Mutating a nanobody against a Chelatococcus lectin domain protein

The target was the SUEL-type lectin domain-containing protein from Chelatococcus: MRSIRSTAAIAVAAAAGLLGPAAPVDAASCEASQPCIVVRQAQYGLPGGGGKTCSAYSSVSNLCLGRSSCEIKVNNELCGDPAPGSRKTLFVSWQCDPDNREYFDSVQEYATMTIACEAPR

The starting nanobody, numbered sequentially rather than by an antibody scheme: QVQLQESGGGLVQAGGSLRLSCAASGYAFSTYPNGWYRQAPGKEREFVAAISNLGFTIYADSVKGRFTISRDNAKNTVYLQMNSLKPEDTAVYYCAAYLRRPFSADYWGQGTQVTVSS

Here is the predicted structure of the unmutated complex.
Amino acid sequence: MRSIRSTAAIAVAAAAGLLGPAAPVDAASCEASQPCIVVRQAQYGLPGGGGKTCSAYSSVSNLCLGRSSCEIKVNNELCGDPAPGSRKTLFVSWQCDPDNREYFDSVQEYATMTIACEAPR
Amino acid sequence: QVQLQESGGGLVQAGGSLRLSCAASGYAFSTYPNGWYRQAPGKEREFVAAISNLGFTIYADSVKGRFTISRDNAKNTVYLQMNSLKPEDTAVYYCAAYLRRPFSADYWGQGTQVTVSS
């Protein structure tokens, strides 16, 4: 599906009239030229499971809500420290609504993960 | 030239199990993620599962708890263990390779048919 998509005006751009100094959820809102990030899973810890991960789903979903791009600082503030003494990894999977293609990436602790949805062509 | 060859499909009764295999070549298998997609007649190809090169796994909601993805770097092979199969799982299953970041499916095999009878 690479065809041009008719773009409905997204009413979530209220940030133009109500944007405060700390640009909240509306400042990078999804809209006609940019798909919305839908976070599917977010795991923070050591790969392989075994109780060495915690779910970062709520933290990451809140950071990316209503956005087409999102920066996530990878640290213990996401969901605590599931593996003390080990350098941990954030693993995030997402879709770019309305496309149902699954995207994912991983970034180690102390770095920043950027996830984004590409504009349709 | 990335090559992905699926095997292990077939006909199985509802509630049964199958294990799919995907032999991969033409790229550094151990350094890149792999996954599985499926396509039922008249429907779009949909994501099933993926495994990162580090061992993180993700699953579509419809298969979570029933399917398990795994990989064997010594054999350059990715597997999909499919348990508690339902007629809704009937589809052609495609192995996928992810060679560019952010990872999304860029390469697929020819597919293997899975048919689940009631």
């Amino acid at each position: 599906m690479r065809s041009i998509r008719s773009t409905a005006a997204i009413a979530v751009a209220a940030a133009a009239g109500l944007l405060g100094p700390a640009a909240p959820v509306d400042a990078a809102s999804c809209e006609a030229s940019q798909p919305c990030i839908v976070v599917r899973q977010a795991q923070y810890g050591l790969p392989g499971g075994g109780g060495k991960t915690c779910s970062a789903y709520s933290s990451v979903s809140n950071l990316c809500l209503g956005r087409s791009s999102c920066e996530i600082k990878v640290n213990n503030e996401l969901c605590g420290d599931p593996a003390p003494g080990s350098r941990k990894t954030l693993f995030v999977s997402w879709q770019c609504d309305p496309d149902n293609r699954e995207y994912f990436d991983s970034v180690q602790e102390y770095a920043t993960m950027t996830i984004a949805c590409e504009a349709p062509r | 030239q990335v090559q992905l060859q699926e095997s292990g499909g077939g006909l199985v009764q509802a509630g049964g199990s199958l294990r799919l295999s995907c032999a991969a070549s033409g790229y550094a298998f151990s350094t890149y993620p792999n996954g599985w997609y499926r396509q039922a007649p008249g429907k779009e190809r949909e994501f099933v599962a993926a495994i990162s090169n580090l061992g993180f796994t993700i699953y579509a909601d419809s298969v979570k708890g029933r399917f398990t993805i795994s990989r064997d770097n010594a054999k350059n092979t990715v597997y999909l263990q499919m348990n508690s199969l339902k007629p809704e799982d009937t589809a052609v299953y495609y192995c996928a390779a992810y060679l560019r970041r952010p990872f999304s499916a860029d390469y697929w095999g020819q597919g293997t048919q899975v048919t689940v009878s009631s």

All structures and binding changes here were predicted by computation, not measured.

The first candidate put glutamate in place of the binder's Phe56, glycine in place of Phe103 and arginine in place of Ser104, and was predicted to bind far worse than the starting baseline. No reliable pose emerged. Phe56, in CDR2, had rested against target Leu46, Pro47 and Phe91, a greasy patch probably ill suited to a charge.

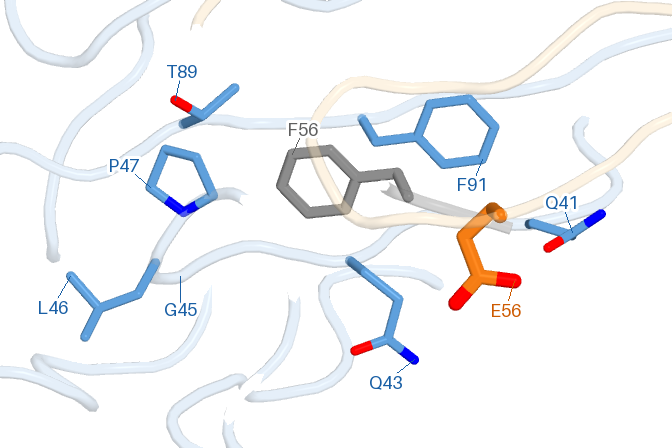
Glutamate in place of Phe56 near target Leu46, Pro47 and Phe91, with the old side chain gray, the new orange and target residues blue. Throughout, dashed lines are the polar contacts of just the one model drawn; a bond that most other predictions lack is treated as absent in the text.

Leucine in place of Ile58, with histidine in place of Tyr98, gave a likely far better binder, which became the baseline. Leu58 kept target Gln41, Phe91, Ser93 and Phe104 as neighbors, and His98 still met Phe104. Binder Ser104 gained a hydrogen bond to the target's Glu102 backbone, but that hardly explains so large a gain.

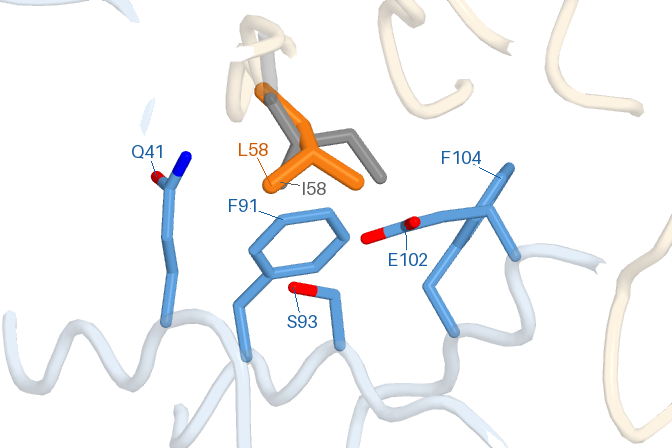
Leucine in place of Ile58, with target Gln41, Phe91, Ser93 and Phe104.

With glutamine in place of Phe56 and tyrosines in place of Leu58 and Arg101, the modelled complex weakened greatly. It had no dependable pose. The mutations removed two hydrophobic CDR2 side chains from target Phe91, along with the arginine that had paired with target Asp105.

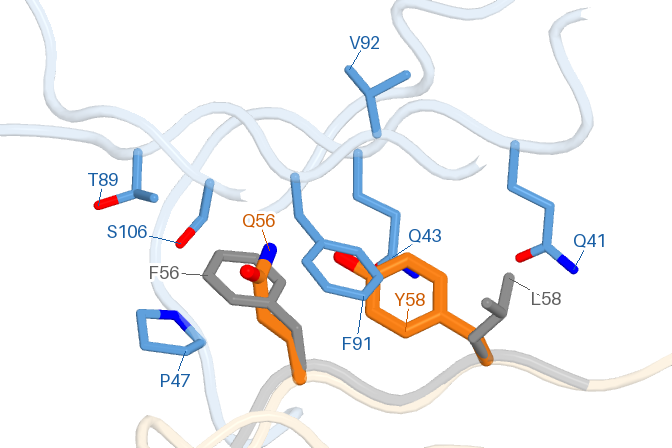
Tyrosine in place of Leu58 and glutamine in place of Phe56, laid onto the baseline pose near target Pro47 and Phe91.

Introduced into the baseline, threonine in place of Pro33, alanine in place of Thr57 and isoleucine in place of Leu58 produced a large predicted loss. Thr33 still met target Phe104, but Ile58 no longer reached it or Ser93. Backbone hydrogen bonds to target Gln43, Phe104 and Ser106 disappeared, suggesting a looser fit.

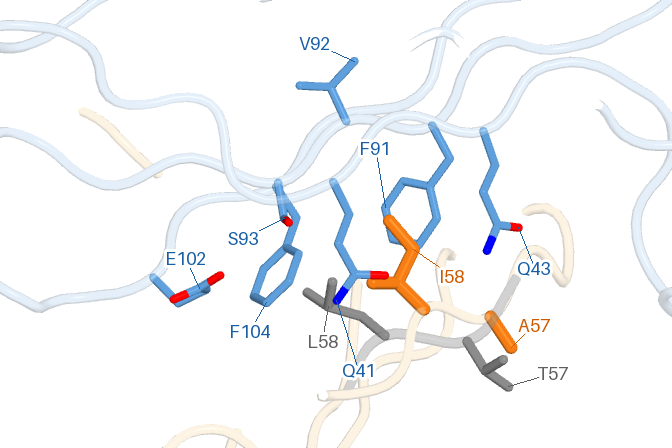
Isoleucine in place of Leu58 and alanine in place of Thr57, with target Gln41, Gln43 and Phe91.

Between the baseline and a candidate with isoleucine in place of Pro33 and leucine in place of Phe103, the model strongly preferred the baseline. Ile33, in CDR1, reached target Phe91 as well as Phe104, but the pose shifted. CDR3 lost its backbone pairing with target Phe104, its salt bridge to Asp105 and its contact with Trp94.

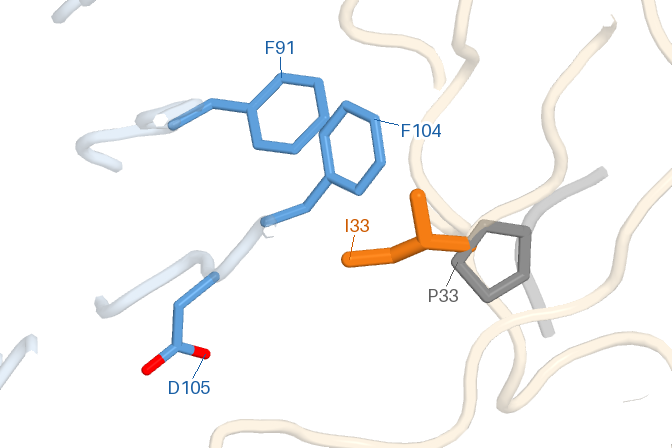
Isoleucine in place of Pro33, with target Phe91 and Phe104.

Predicted binding with glutamine in place of Gly55, asparagine in place of Pro102 and glutamate in place of Ser104 trailed the baseline badly. Gln55 touched target Pro47 but lost glycine's backbone bond to Gly48, perhaps because this turn needs glycine's flexibility. Asn102 added target Ala116, while hydrogen bonds to target Gln41, Gln43, Glu102 and Ser106 were lost.

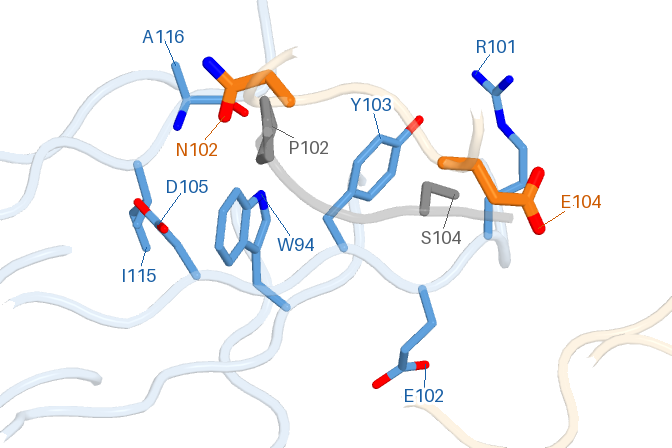
Asparagine in place of Pro102 and glutamate in place of Ser104, with target Trp94, Arg101 and Ala116.

Leucine in place of Pro33, tyrosine in place of Leu54 and proline in place of Ser104 came out far worse in the prediction. Tyr54 left target Pro47 for Thr89, Ser106 and Gln108, and Leu33 added Asp105. Proline, having no hydrogen to donate, could not keep serine's bond to target Glu102, and backbone bonds to Gln43 and Phe104 also went.

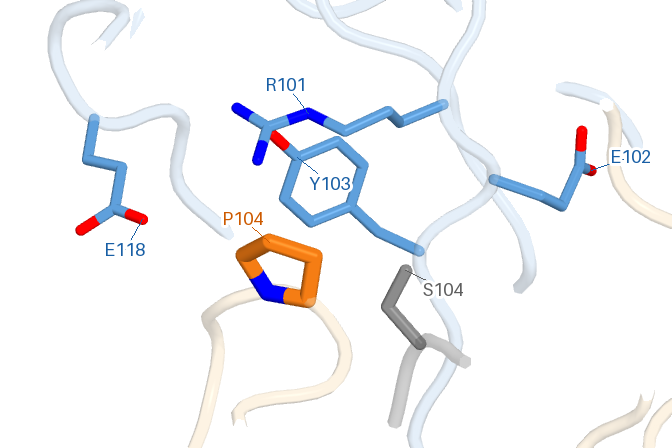
Proline in place of Ser104, with target Arg101, Glu102 and Tyr103.

Methionine in place of Phe56, glycine in place of Pro102 and leucine in place of Phe103 made a likely better binder, and were carried forward. The pose shifted, and flexible Met56 lay along target Gln43 through Pro47 while keeping Thr89 and Phe91. Binder Ser52 gained a hydrogen bond to target Ser106, and framework Phe47 moved onto Phe104. These gains may have outweighed CDR3's losses, since binder positions 101 to 103 no longer made steady contact.

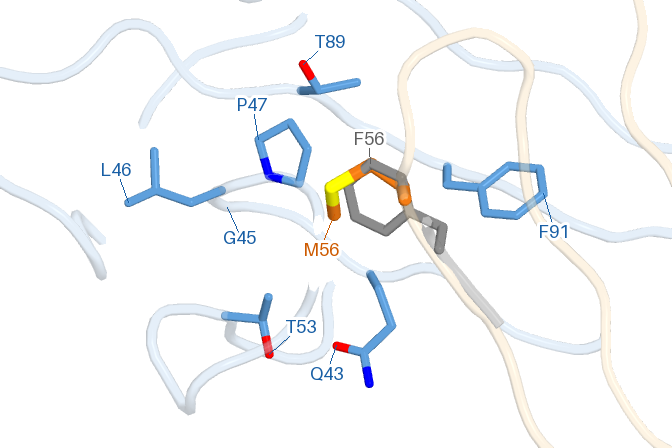
Methionine in place of Phe56, with target Gln43, Leu46, Pro47 and Phe91.

Histidine in place of Leu54, together with tyrosine in place of His98, sharply weakened the computed complex. His54 traded target Thr89 and Ser106 for Gln108, and neighboring Gly55 lost its bond to target Gly48. Tyr98 met target Phe104 just as histidine had, so the contacts point more toward a disturbed CDR2 turn.

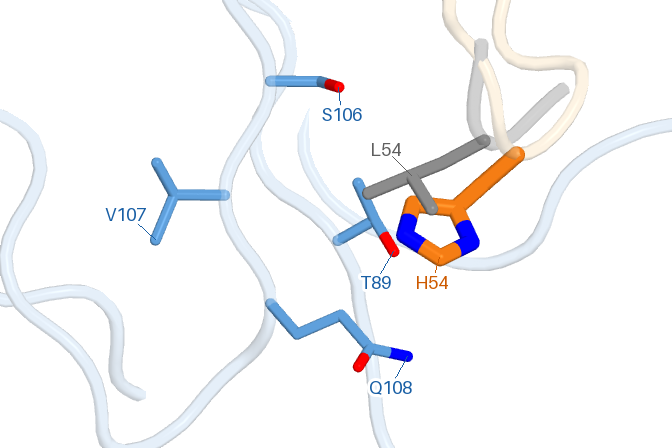
Histidine in place of Leu54, with target Thr89, Ser106 and Gln108.

Valine in place of Met56, isoleucine in place of Thr57 and histidine in place of Leu58 brought a large loss in predicted binding. The model found no convincing pose. Valine is probably too short to cover methionine's stretch of target, and histidine is more polar than the leucine that had lain against target Phe91 and Phe104.

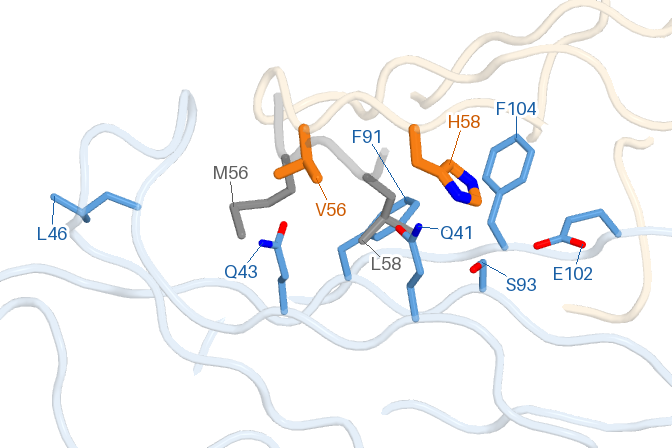
Valine in place of Met56 and histidine in place of Leu58, with target Gln43, Phe91 and Phe104.

Offered the baseline or a candidate with isoleucine in place of Pro33, serine in place of Leu99 and glycine in place of Arg101, the model favored the candidate, which became the baseline. Ile33 again spanned target Phe91 and Phe104, and Ser99 only grazed Phe104. Gly101, replacing an arginine that had lost its partners, paired backbone to backbone with target Phe104. Ile33 had fared poorly when that pairing broke, so its value may depend on how CDR3 sits.

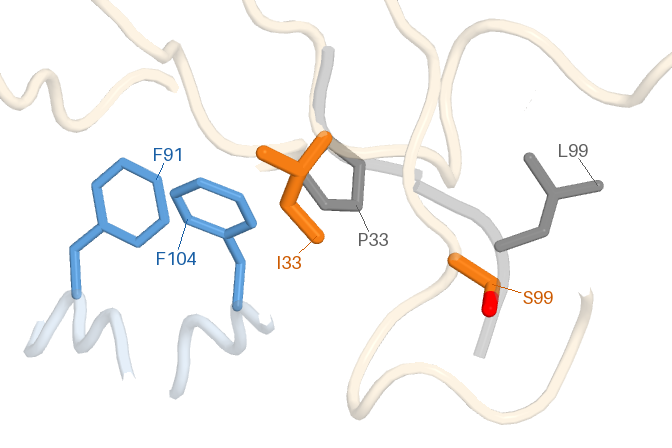
Isoleucine in place of Pro33 and serine in place of Leu99, with target Phe91 and Phe104.

Modelled binding with lysine in place of Ser52, phenylalanine in place of Leu58 and glycine in place of Ala105 fell far behind the baseline. Lys52 formed a salt bridge with target Asp105, but the pose moved. Phe58 left target Gln41 and Phe104 for Pro47 and Thr89, and binder Ile33 and Ala50 came off Phe91. The larger side chains probably did not fit the old arrangement.

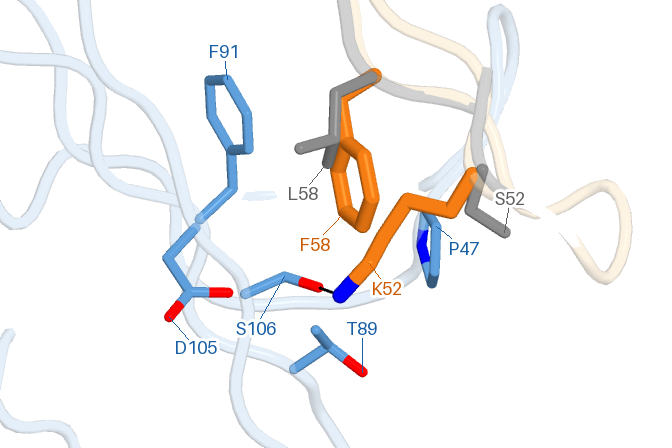
Phenylalanine in place of Leu58 and lysine in place of Ser52 near target Phe91 and Asp105, with the old binder laid onto the new pose.

Valines in place of Ala50 and Gly102, with leucine in place of Thr57, were predicted to bind worse than the baseline. Val50 kept both target phenylalanines, Leu57 reached Gly48, and Val102 found Ala116 and Glu118. However, binder Phe47 and Leu58 lost target Phe104, so new peripheral contacts apparently did not repay losses at the center.

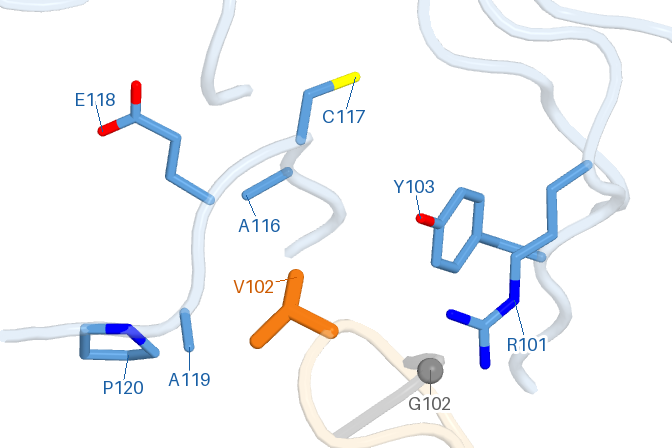
Valine in place of Gly102, with target Ala116 and Glu118.

Isoleucine in place of Arg100 and glutamine in place of Asp106 yielded a likely poorer binder. Arg100 had paired with target Asp105 and bonded to the Ser106 backbone, whereas Ile100 made only glancing contact. Gln106 bonded to the target's Glu102 backbone but gave up the salt bridge to target Arg101. Losing both charge pairs plausibly explains the decline.

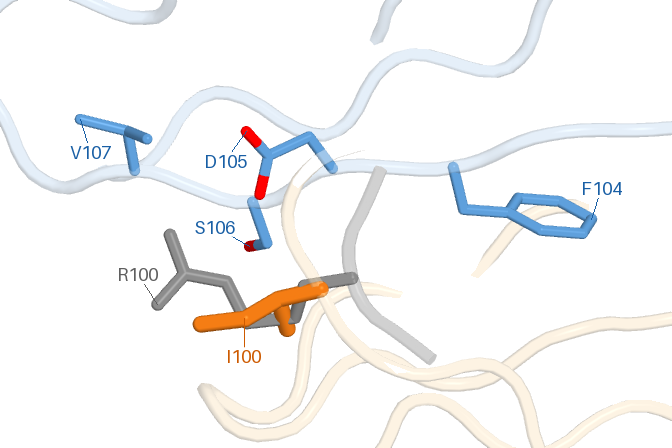
Isoleucine in place of Arg100, with target Phe104, Asp105 and Ser106.

With phenylalanine in place of Ile33, aspartate in place of Tyr59 and serine in place of Asp106, the predicted complex weakened. Asp59 kept the backbone bond to target Gln41. Phe33 spread onto target Asp105 and Ser106, perhaps crowding binder Ser52 and Leu54, which both lost Ser106. The new serine could not replace the salt bridge to target Arg101.

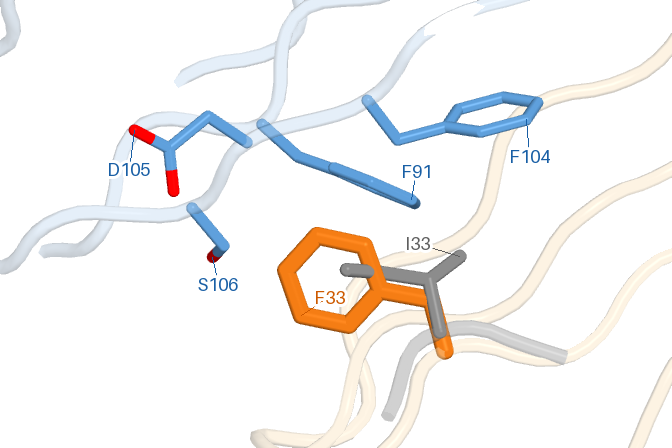
Phenylalanine in place of Ile33, with target Phe91, Phe104, Asp105 and Ser106.

Methionine in place of Ser52, glutamine in place of Gly55 and isoleucine in place of Thr57 produced a large computed loss. The binder had no credible placement. Ser52 had sat against target Phe91 while bonding to Ser106, and Gly55 had paired with Gly48, so added bulk may have disrupted both.

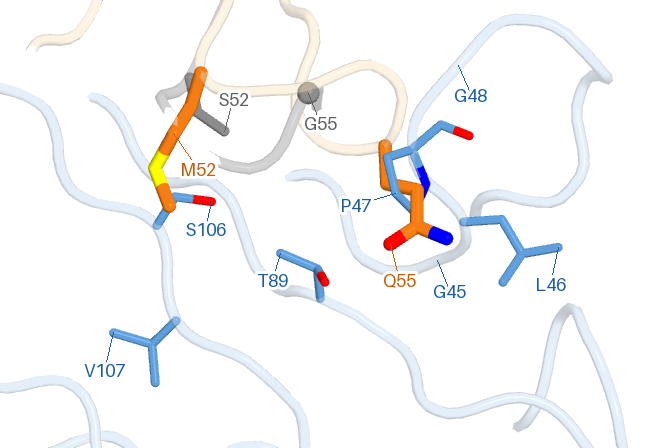
Methionine in place of Ser52 and glutamine in place of Gly55, laid onto the baseline pose near target Gly48 and Ser106.

Against a candidate with phenylalanines in place of Ala50 and Ser52, the baseline was by far the better predicted binder. The candidate's pose could not be trusted. Both small residues had lain directly against target Phe91, probably leaving no room for rings.

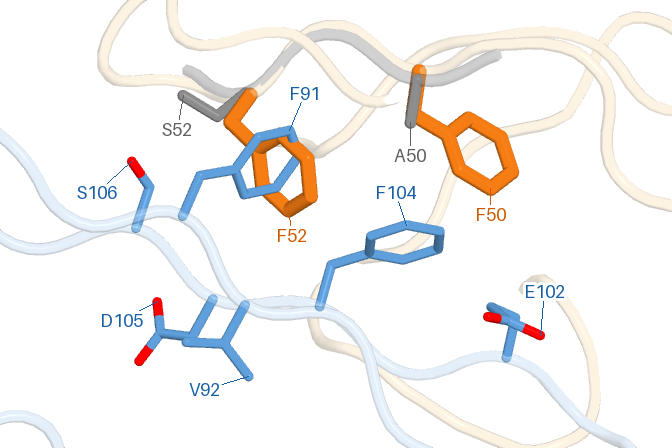
Phenylalanines in place of Ser52 and Ala50, laid onto the baseline pose near target Phe91 and Phe104.

The best design overall thus carried Ile33, Met56, Leu58, His98, Ser99, Gly101, Gly102 and Leu103. It had a confidently modelled interface and was predicted to bind far better than the start: QVQLQESGGGLVQAGGSLRLSCAASGYAFSTYINGWYRQAPGKEREFVAAISNLGMTLYADSVKGRFTISRDNAKNTVYLQMNSLKPEDTAVYYCAAHSRGGLSADYWGQGTQVTVSS

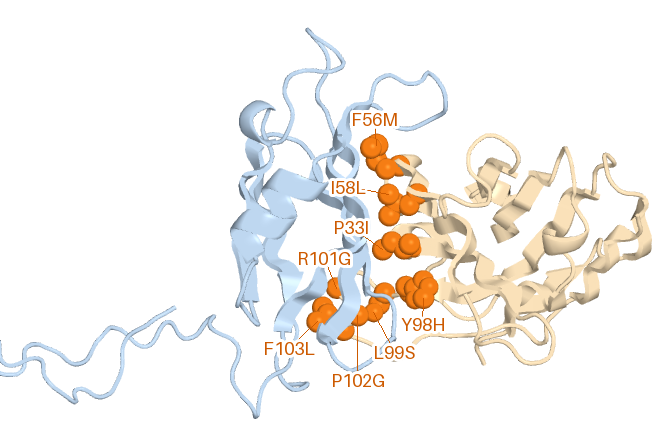
The final complex, with the target pale blue, the binder pale orange and side chains differing from the start as orange spheres.

Because mutations came in groups, no single one has proven credit. The predictions nevertheless favor a binder that covers target Phe91 and Phe104 with moderately sized side chains: isoleucine at 33 and leucine at 58, supported by Phe47 and His98, with small alanine and serine at 50 and 52. They favor a long, flexible hydrophobe at 56 along target Gln43 through Pro47, and leucine at 54 against Thr89.

Around that core, the predictions favor glycines at 55 and 101 pairing with the target backbone at Gly48 and Phe104, and the backbone bond from position 59 to target Gln41. Binder Arg100 and Asp106 complement target Asp105 and Arg101, respectively. The changes to avoid appear to be bulk at 50, 52 or 55, rings at 58, polar or short side chains at 56, and peripheral contacts gained at the expense of the two target phenylalanines.